The binder covered a broad surface of the endoribonuclease YbeY from Actinomycetota, reaching from the end of a helix, across exposed β-strands, to a long loop rich in acidic and aliphatic residues. It was a minibinder of 71 residues. None of the designs described here was made or assayed, and their structures and effects on binding are all predictions.

Target sequence: MLVCIDNRSGEQLPEEELEELALFVLQDQDAPENLELSLSFVTADEIRQLNFDFRGKDAATDVLSFECDDLADAELNVLKPEVFLLGDIVIAPSIARQHALDFGSTLKQELFLIETHGILHLLGYDHLVDADAEAMEAQEDRLLAAWAQYLNKKADG

Starting binder sequence: RRRFRNGRASVIFGFPTRDGDRHHRSIRLGKSEFTDEEIDAVFDEVEAYARRKYADLLPDDPDTPIPLALR

The two are predicted to dock like this:
Amino acid sequence: MLVCIDNRSGEQLPEEELEELALFVLQDQDAPENLELSLSFVTADEIRQLNFDFRGKDAATDVLSFECDDLADAELNVLKPEVFLLGDIVIAPSIARQHALDFGSTLKQELFLIETHGILHLLGYDHLVDADAEAMEAQEDRLLAAWAQYLNKKADG
Amino acid sequence: RRRFRNGRASVIFGFPTRDGDRHHRSIRLGKSEFTDEEIDAVFDEVEAYARRKYADLLPDDPDTPIPLALR
């Protein structure tokens, strides 16, 4: 499994922990070993443009996710058909920071939450539970609690 | 000229559907560096691909835009 991080936000972020969290969630969900995930951190302006172009909403948001296309006919010369891309997650840390302040949380905690949410969404949780937000939220809470325990054990070791 | 971290790049594409929703997908690319000409060629290829595969979802208007973003 490979998590590709691209930080174009202009901010310093805990990129190692964010990569580890993505791998932790994917391993917990039994993702295949050839799976890749793209994780991008961008400015509010860039995510606003993406939100407009692809969701029809001219507004900044904290996260967007884009499912990988099923390329049954891999005729495109620029493709790598031997790799399964789960999708692309795009995060605006400046918007996440505002949300963390509003919620009484930290930026890091907010980033962990929205990344986990984005990965579960790409894994099809809405389709598996017919958009039962409570079941998805329960998985998020379990994963974030297990993640916190993992970080404590890593620091003690 | 664009260089992509970890040697992995994607193209995001999307379009409005005939029933008033929106459809979007991502495609993983096989290269980590692109000239401006190569980017144009990739966008042309992805657009043509999207119009072929999703013809049933696209509106009847042949000029329906298909926004593209290289990541």

In the starting model, the binder's second strand paired through S26 with the backbone of target E67 and D69. Binder I12, P67 and A69 gathered around target F54, while binder F13, R25, Y49, K53 and Y54 surrounded target D69. Binder I27, L29 and V42 lay against the aliphatic side chains of the long loop. Each mutant was built from and compared with the reference, the best design up to that point, which was initially the starting binder.

The mutation P67K, in the binder's third strand, was predicted to improve binding. Lysine lay against target D53 and F54, as proline had, so the partners alone did not explain the gain. A positive charge near D53, or a backbone better suited to a strand, may have contributed. This mutant became the reference.

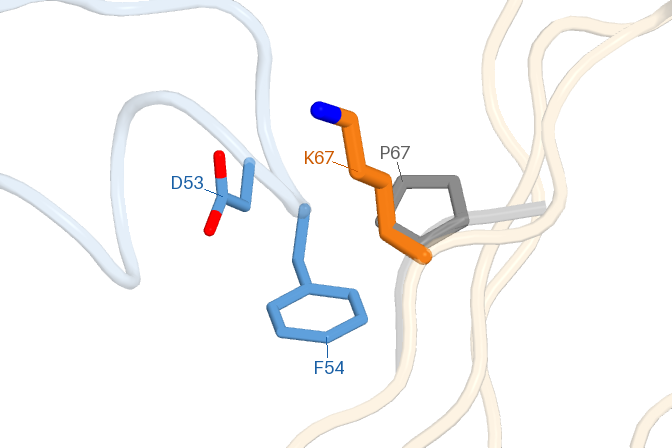
P67K is shown with the old side chain in gray, the new one in orange, and target D53 and F54 in blue. Dashes in these pictures mark polar contacts in a single prediction; the description keeps to bonds found in a majority of the models.

With R22H in the second strand and G30R in the following loop, predicted affinity increased. Histidine gave up a hydrogen bond to the backbone of target D53 but extended the packing from R55 to F54 and G56. Binder R30 kept the glycine's backbone bond to target V78, added bonds to the backbone of N77 and L79, and rested against V78 and K80. Either mutation could have supplied the benefit, and both were carried forward.

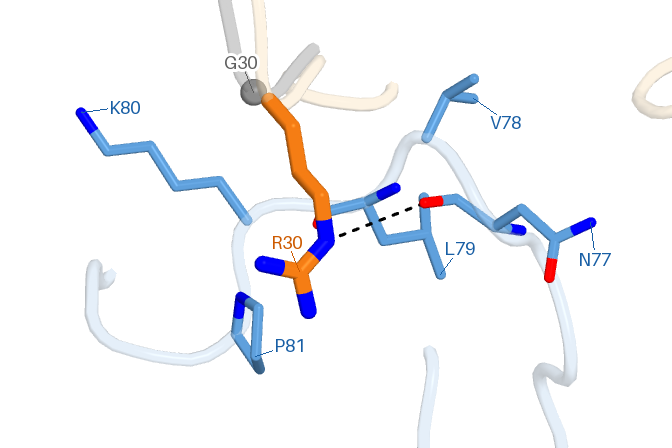
G30R is shown beside target N77, V78, L79, K80 and P81.

The first-strand mutant V11L was a better predicted binder and became the reference. Neither valine nor leucine made a lasting contact with the target. The larger side chain may have filled the binder's own fold better, but the interface offered no explanation.

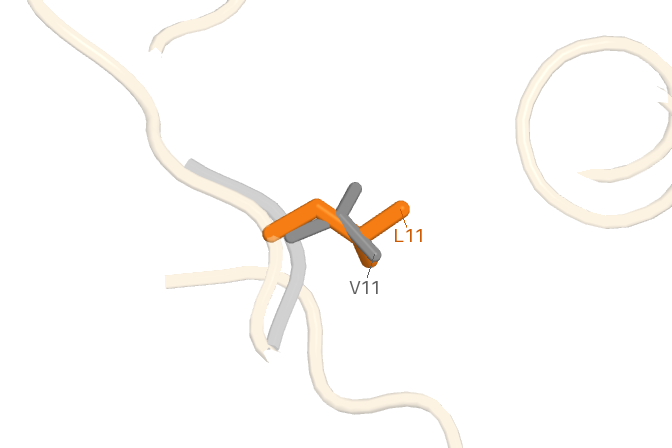
V11L is shown with no target residue near enough to draw.

R28Q, in the second strand, was predicted to impair binding severely. Arginine had formed a salt bridge with target E36, a hydrogen bond with S38 and a backbone bond with K80. The shorter, neutral glutamine hydrogen-bonded to E36 but lost the salt bridge and both other bonds, which suggested that this site rewarded both charge and reach. Binder R28 was retained.

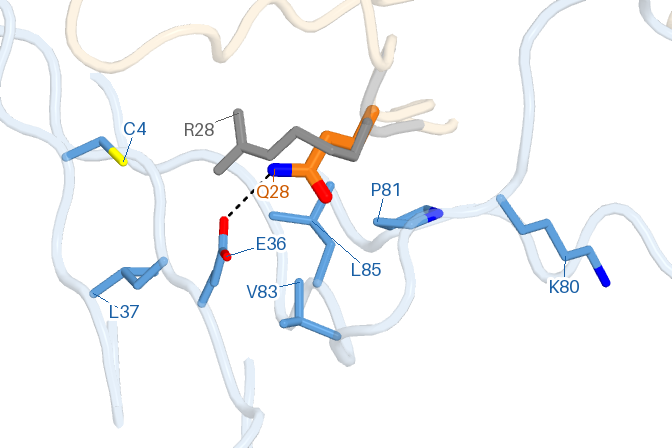
R28Q is shown among target residues including E36, K80, P81 and L85.

For I12K, in the first strand, predicted affinity was much lower. Isoleucine had sat against the rings of target F54 and F66. Lysine still touched both and gained a salt bridge with target D88, but that pairing probably could not repay the cost of removing water from a charge in an aromatic patch. The reference kept I12.

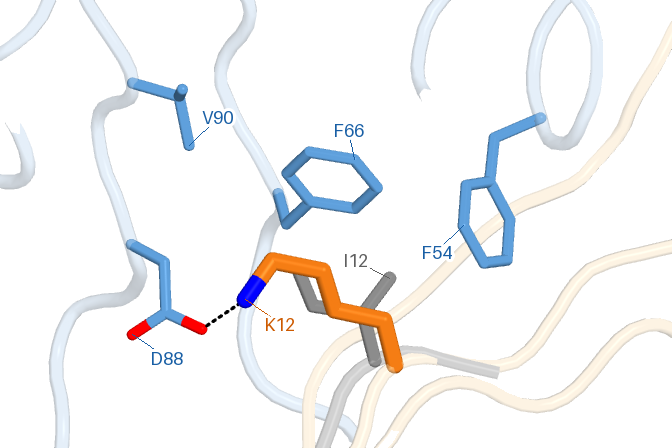
I12K is shown with target F54, F66, D88 and V90.

When H22R and K67P together restored two starting residues, the modelled interface deteriorated sharply. In the reference, binder H22 lay along target F54, R55 and G56, and binder K67 by then formed a salt bridge with target D53. The mutant could not be placed reliably on the target and was discarded. A weakened hold on the helix end was plausible, although it did not explain the size of the loss, since the starting design had accommodated both residues.

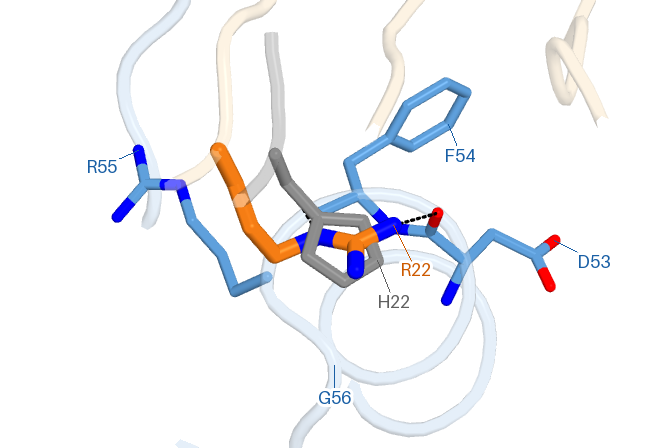
H22R is shown next to target D53, F54, R55 and G56.

After L68F, in the third strand, predicted affinity increased, and the mutation was kept. Both side chains only grazed target F54, while new packing appeared between binder R8 and target E36 and between binder I12 and target D88. The benefit may therefore have been indirect, with the ring adjusting how the binder's strands were presented.

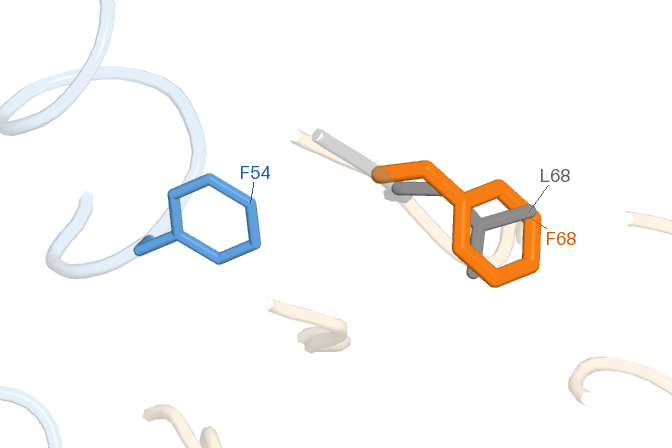
L68F is shown with target F54.

The mutant combining R25Y in the second strand with Y49N in the helix was a far poorer predicted binder. Binder R25 had formed a salt bridge with target E67, and binder Y49 had hydrogen-bonded to target D69 and the D70 backbone while covering L71, A74 and L76. No dependable binding geometry emerged, and the reference stood. Tyrosine lacks arginine's charge and asparagine lacks tyrosine's broad ring, so either mutation might have been responsible.

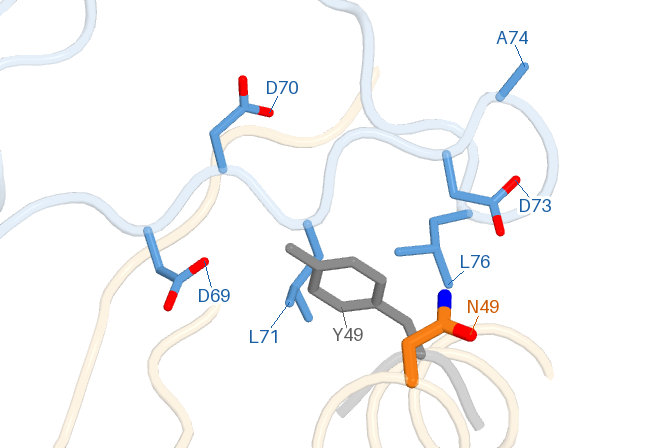
Y49N is shown against target D69, D70, L71, D73, A74 and L76.

The loop reversion R30G decreased predicted affinity. Glycine preserved the backbone bond to target V78 but lost the bond to N77, and nearby binder R28 lost its hold on target K80. This single mutation showed that binder R30, which was retained, contributed in its own right, probably by securing the target's long loop against the binder.

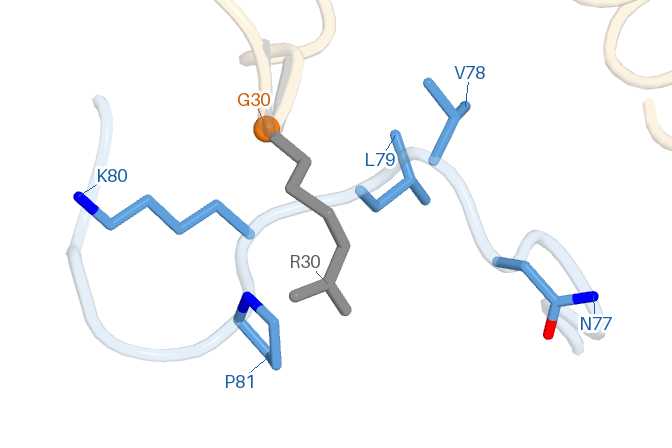
R30G is shown alongside the target loop from N77 to P81.

Together, L29V in the second strand and E45D in the helix were predicted to impair binding greatly. Position 29 exchanged its contact with target V78 for one with L79. Glutamate had lain along target L76, N77 and V78 and bonded to the N77 backbone, whereas aspartate scarcely reached L76. Each mutation shortened a side chain by one carbon without changing its character, which pointed to a need for reach at one or both positions. Neither was kept.

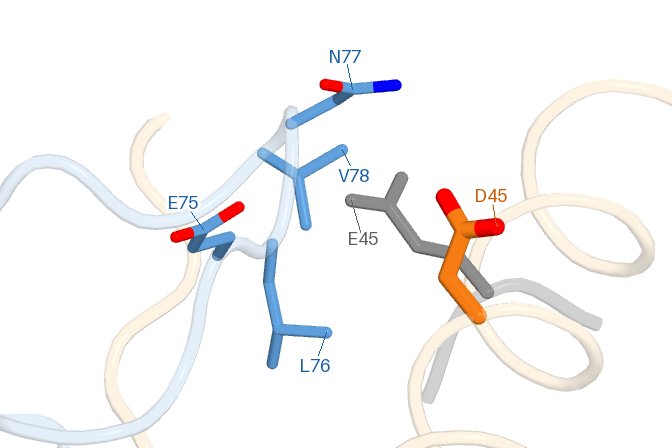
E45D is shown near target E75, L76, N77 and V78.

The pairing of R30M in the loop with V42A in the helix gave a lower predicted affinity. Methionine lay against target V78, L79 and K80 but could not replace arginine's hydrogen bond to the N77 backbone. Alanine still met target V78, though with less nonpolar surface to offer. The two possible costs could not be separated, and the reference was unchanged.

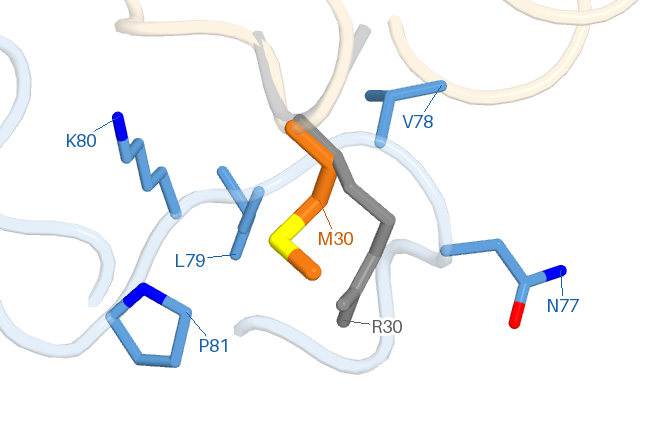
R30M is shown with target N77, V78, L79, K80 and P81.

With I27M and L29K, both in the second strand, predicted affinity decreased steeply. Binder I27 had rested on target L71 and binder L29 on target V78, but the mutant's position on the target was uncertain, and it was set aside. A charge facing the nonpolar V78 seemed the likelier cause, although the flexible methionine may also have fitted less well than isoleucine.

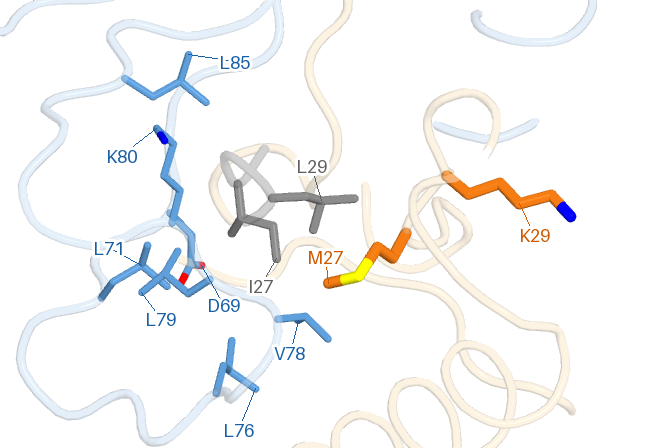
I27M and L29K are overlaid on the reference pose, near target L71, L76, V78 and L79.

When K31N in the loop was combined with A69S in the third strand, the modelled interface improved, and both entered the reference. Position 31 had no persistent target contact in either form, and serine rested on target F54 as alanine had. Elsewhere, binder R71 gained contact with target V90, while binder Y49 lost its contacts with target D70 and L71. These shifts neither clearly explained the gain nor assigned it to one mutation.

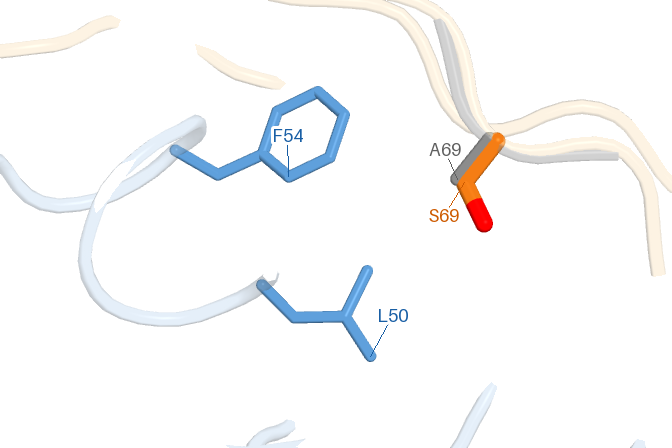
A69S is shown with target L50 and F54.

F13R, in the first strand, made a much poorer predicted binder. Phenylalanine had lain against target D69, and although arginine offered a complementary charge, no reliable complex was obtained. The ring may have supported the binder's fold or the neighbouring side chains around that aspartate. The reference kept F13.

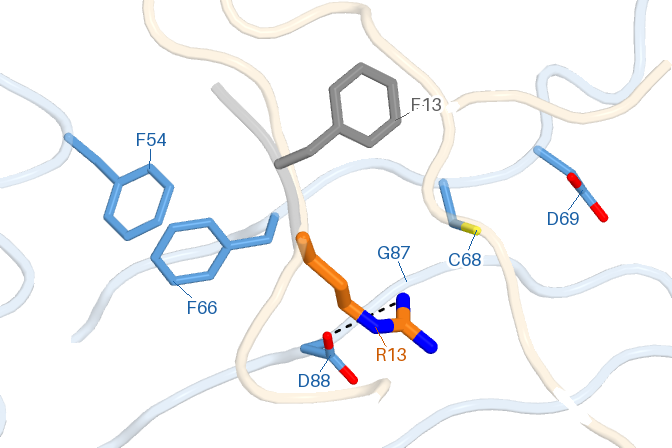
F13R is shown among target residues including F66, C68, D69 and D88.

For the second-strand mutant R28H, predicted affinity was lower. Histidine replaced the salt bridge to target E36 with a hydrogen bond and lost the bond to S38. Unlike glutamine, it preserved the backbone bond to target K80 and touched V83, which may explain the milder penalty. Arginine was again retained.

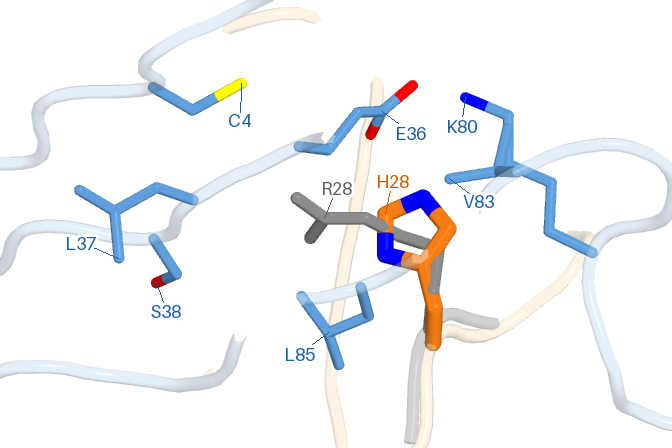
R28H is shown with target residues including E36, S38, K80, V83 and L85.

K67V, in the third strand, left predicted affinity essentially unchanged, and the reference kept lysine. Valine still lay against target D53 and F54 but formed no salt bridge. Charge therefore seemed dispensable here, and the earlier gain from P67K may have come mainly from removing proline from a strand.

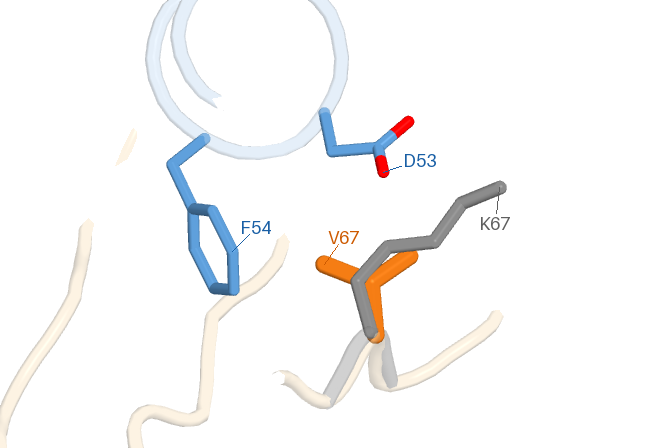
K67V is shown beside target D53 and F54.

The best design overall carried V11L, R22H, G30R, K31N, P67K, L68F and A69S. It was a far better predicted binder than the starting design, and its interface was modelled with confidence.

Final binder sequence: RRRFRNGRASLIFGFPTRDGDHHHRSIRLRNSEFTDEEIDAVFDEVEAYARRKYADLLPDDPDTPIKFSLR

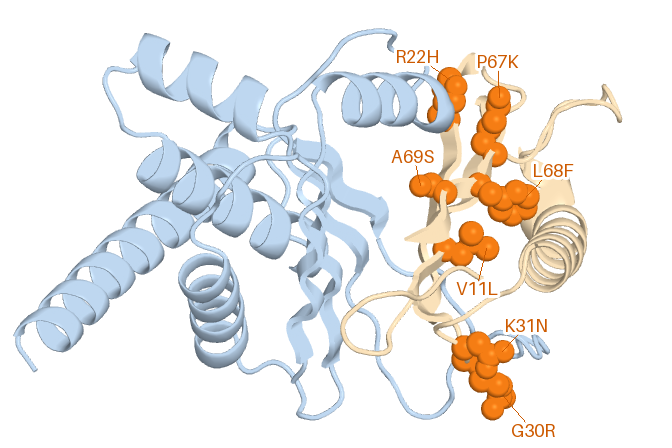
The final complex is shown with the target in pale blue, the binder in pale orange and the mutated side chains as orange spheres.

The predictions favored a binder that paired a strand with target E67 and D69 and covered the nonpolar patches on either side. Around target F54 and F66, they favored an aliphatic side chain at binder position 12 and lysine or valine over proline at 67, accompanied by H22 and S69, neither of which was tested alone. Arginine was preferred at binder position 28, to reach target E36 and S38, and at 30, to bond to the loop backbone. Near target D69 they favored the ring of binder F13, while binder L11 and F68 appeared to help indirectly. Paired mutations gave less specific support to a positive charge at binder position 25, tyrosine at 49, branched nonpolar residues at 27, 29 and 42, and the full length of glutamate at 45. The predictions disfavored shortening the side chains that met the long loop, and replacing nonpolar interface residues with charged ones, even where an acidic partner lay close by.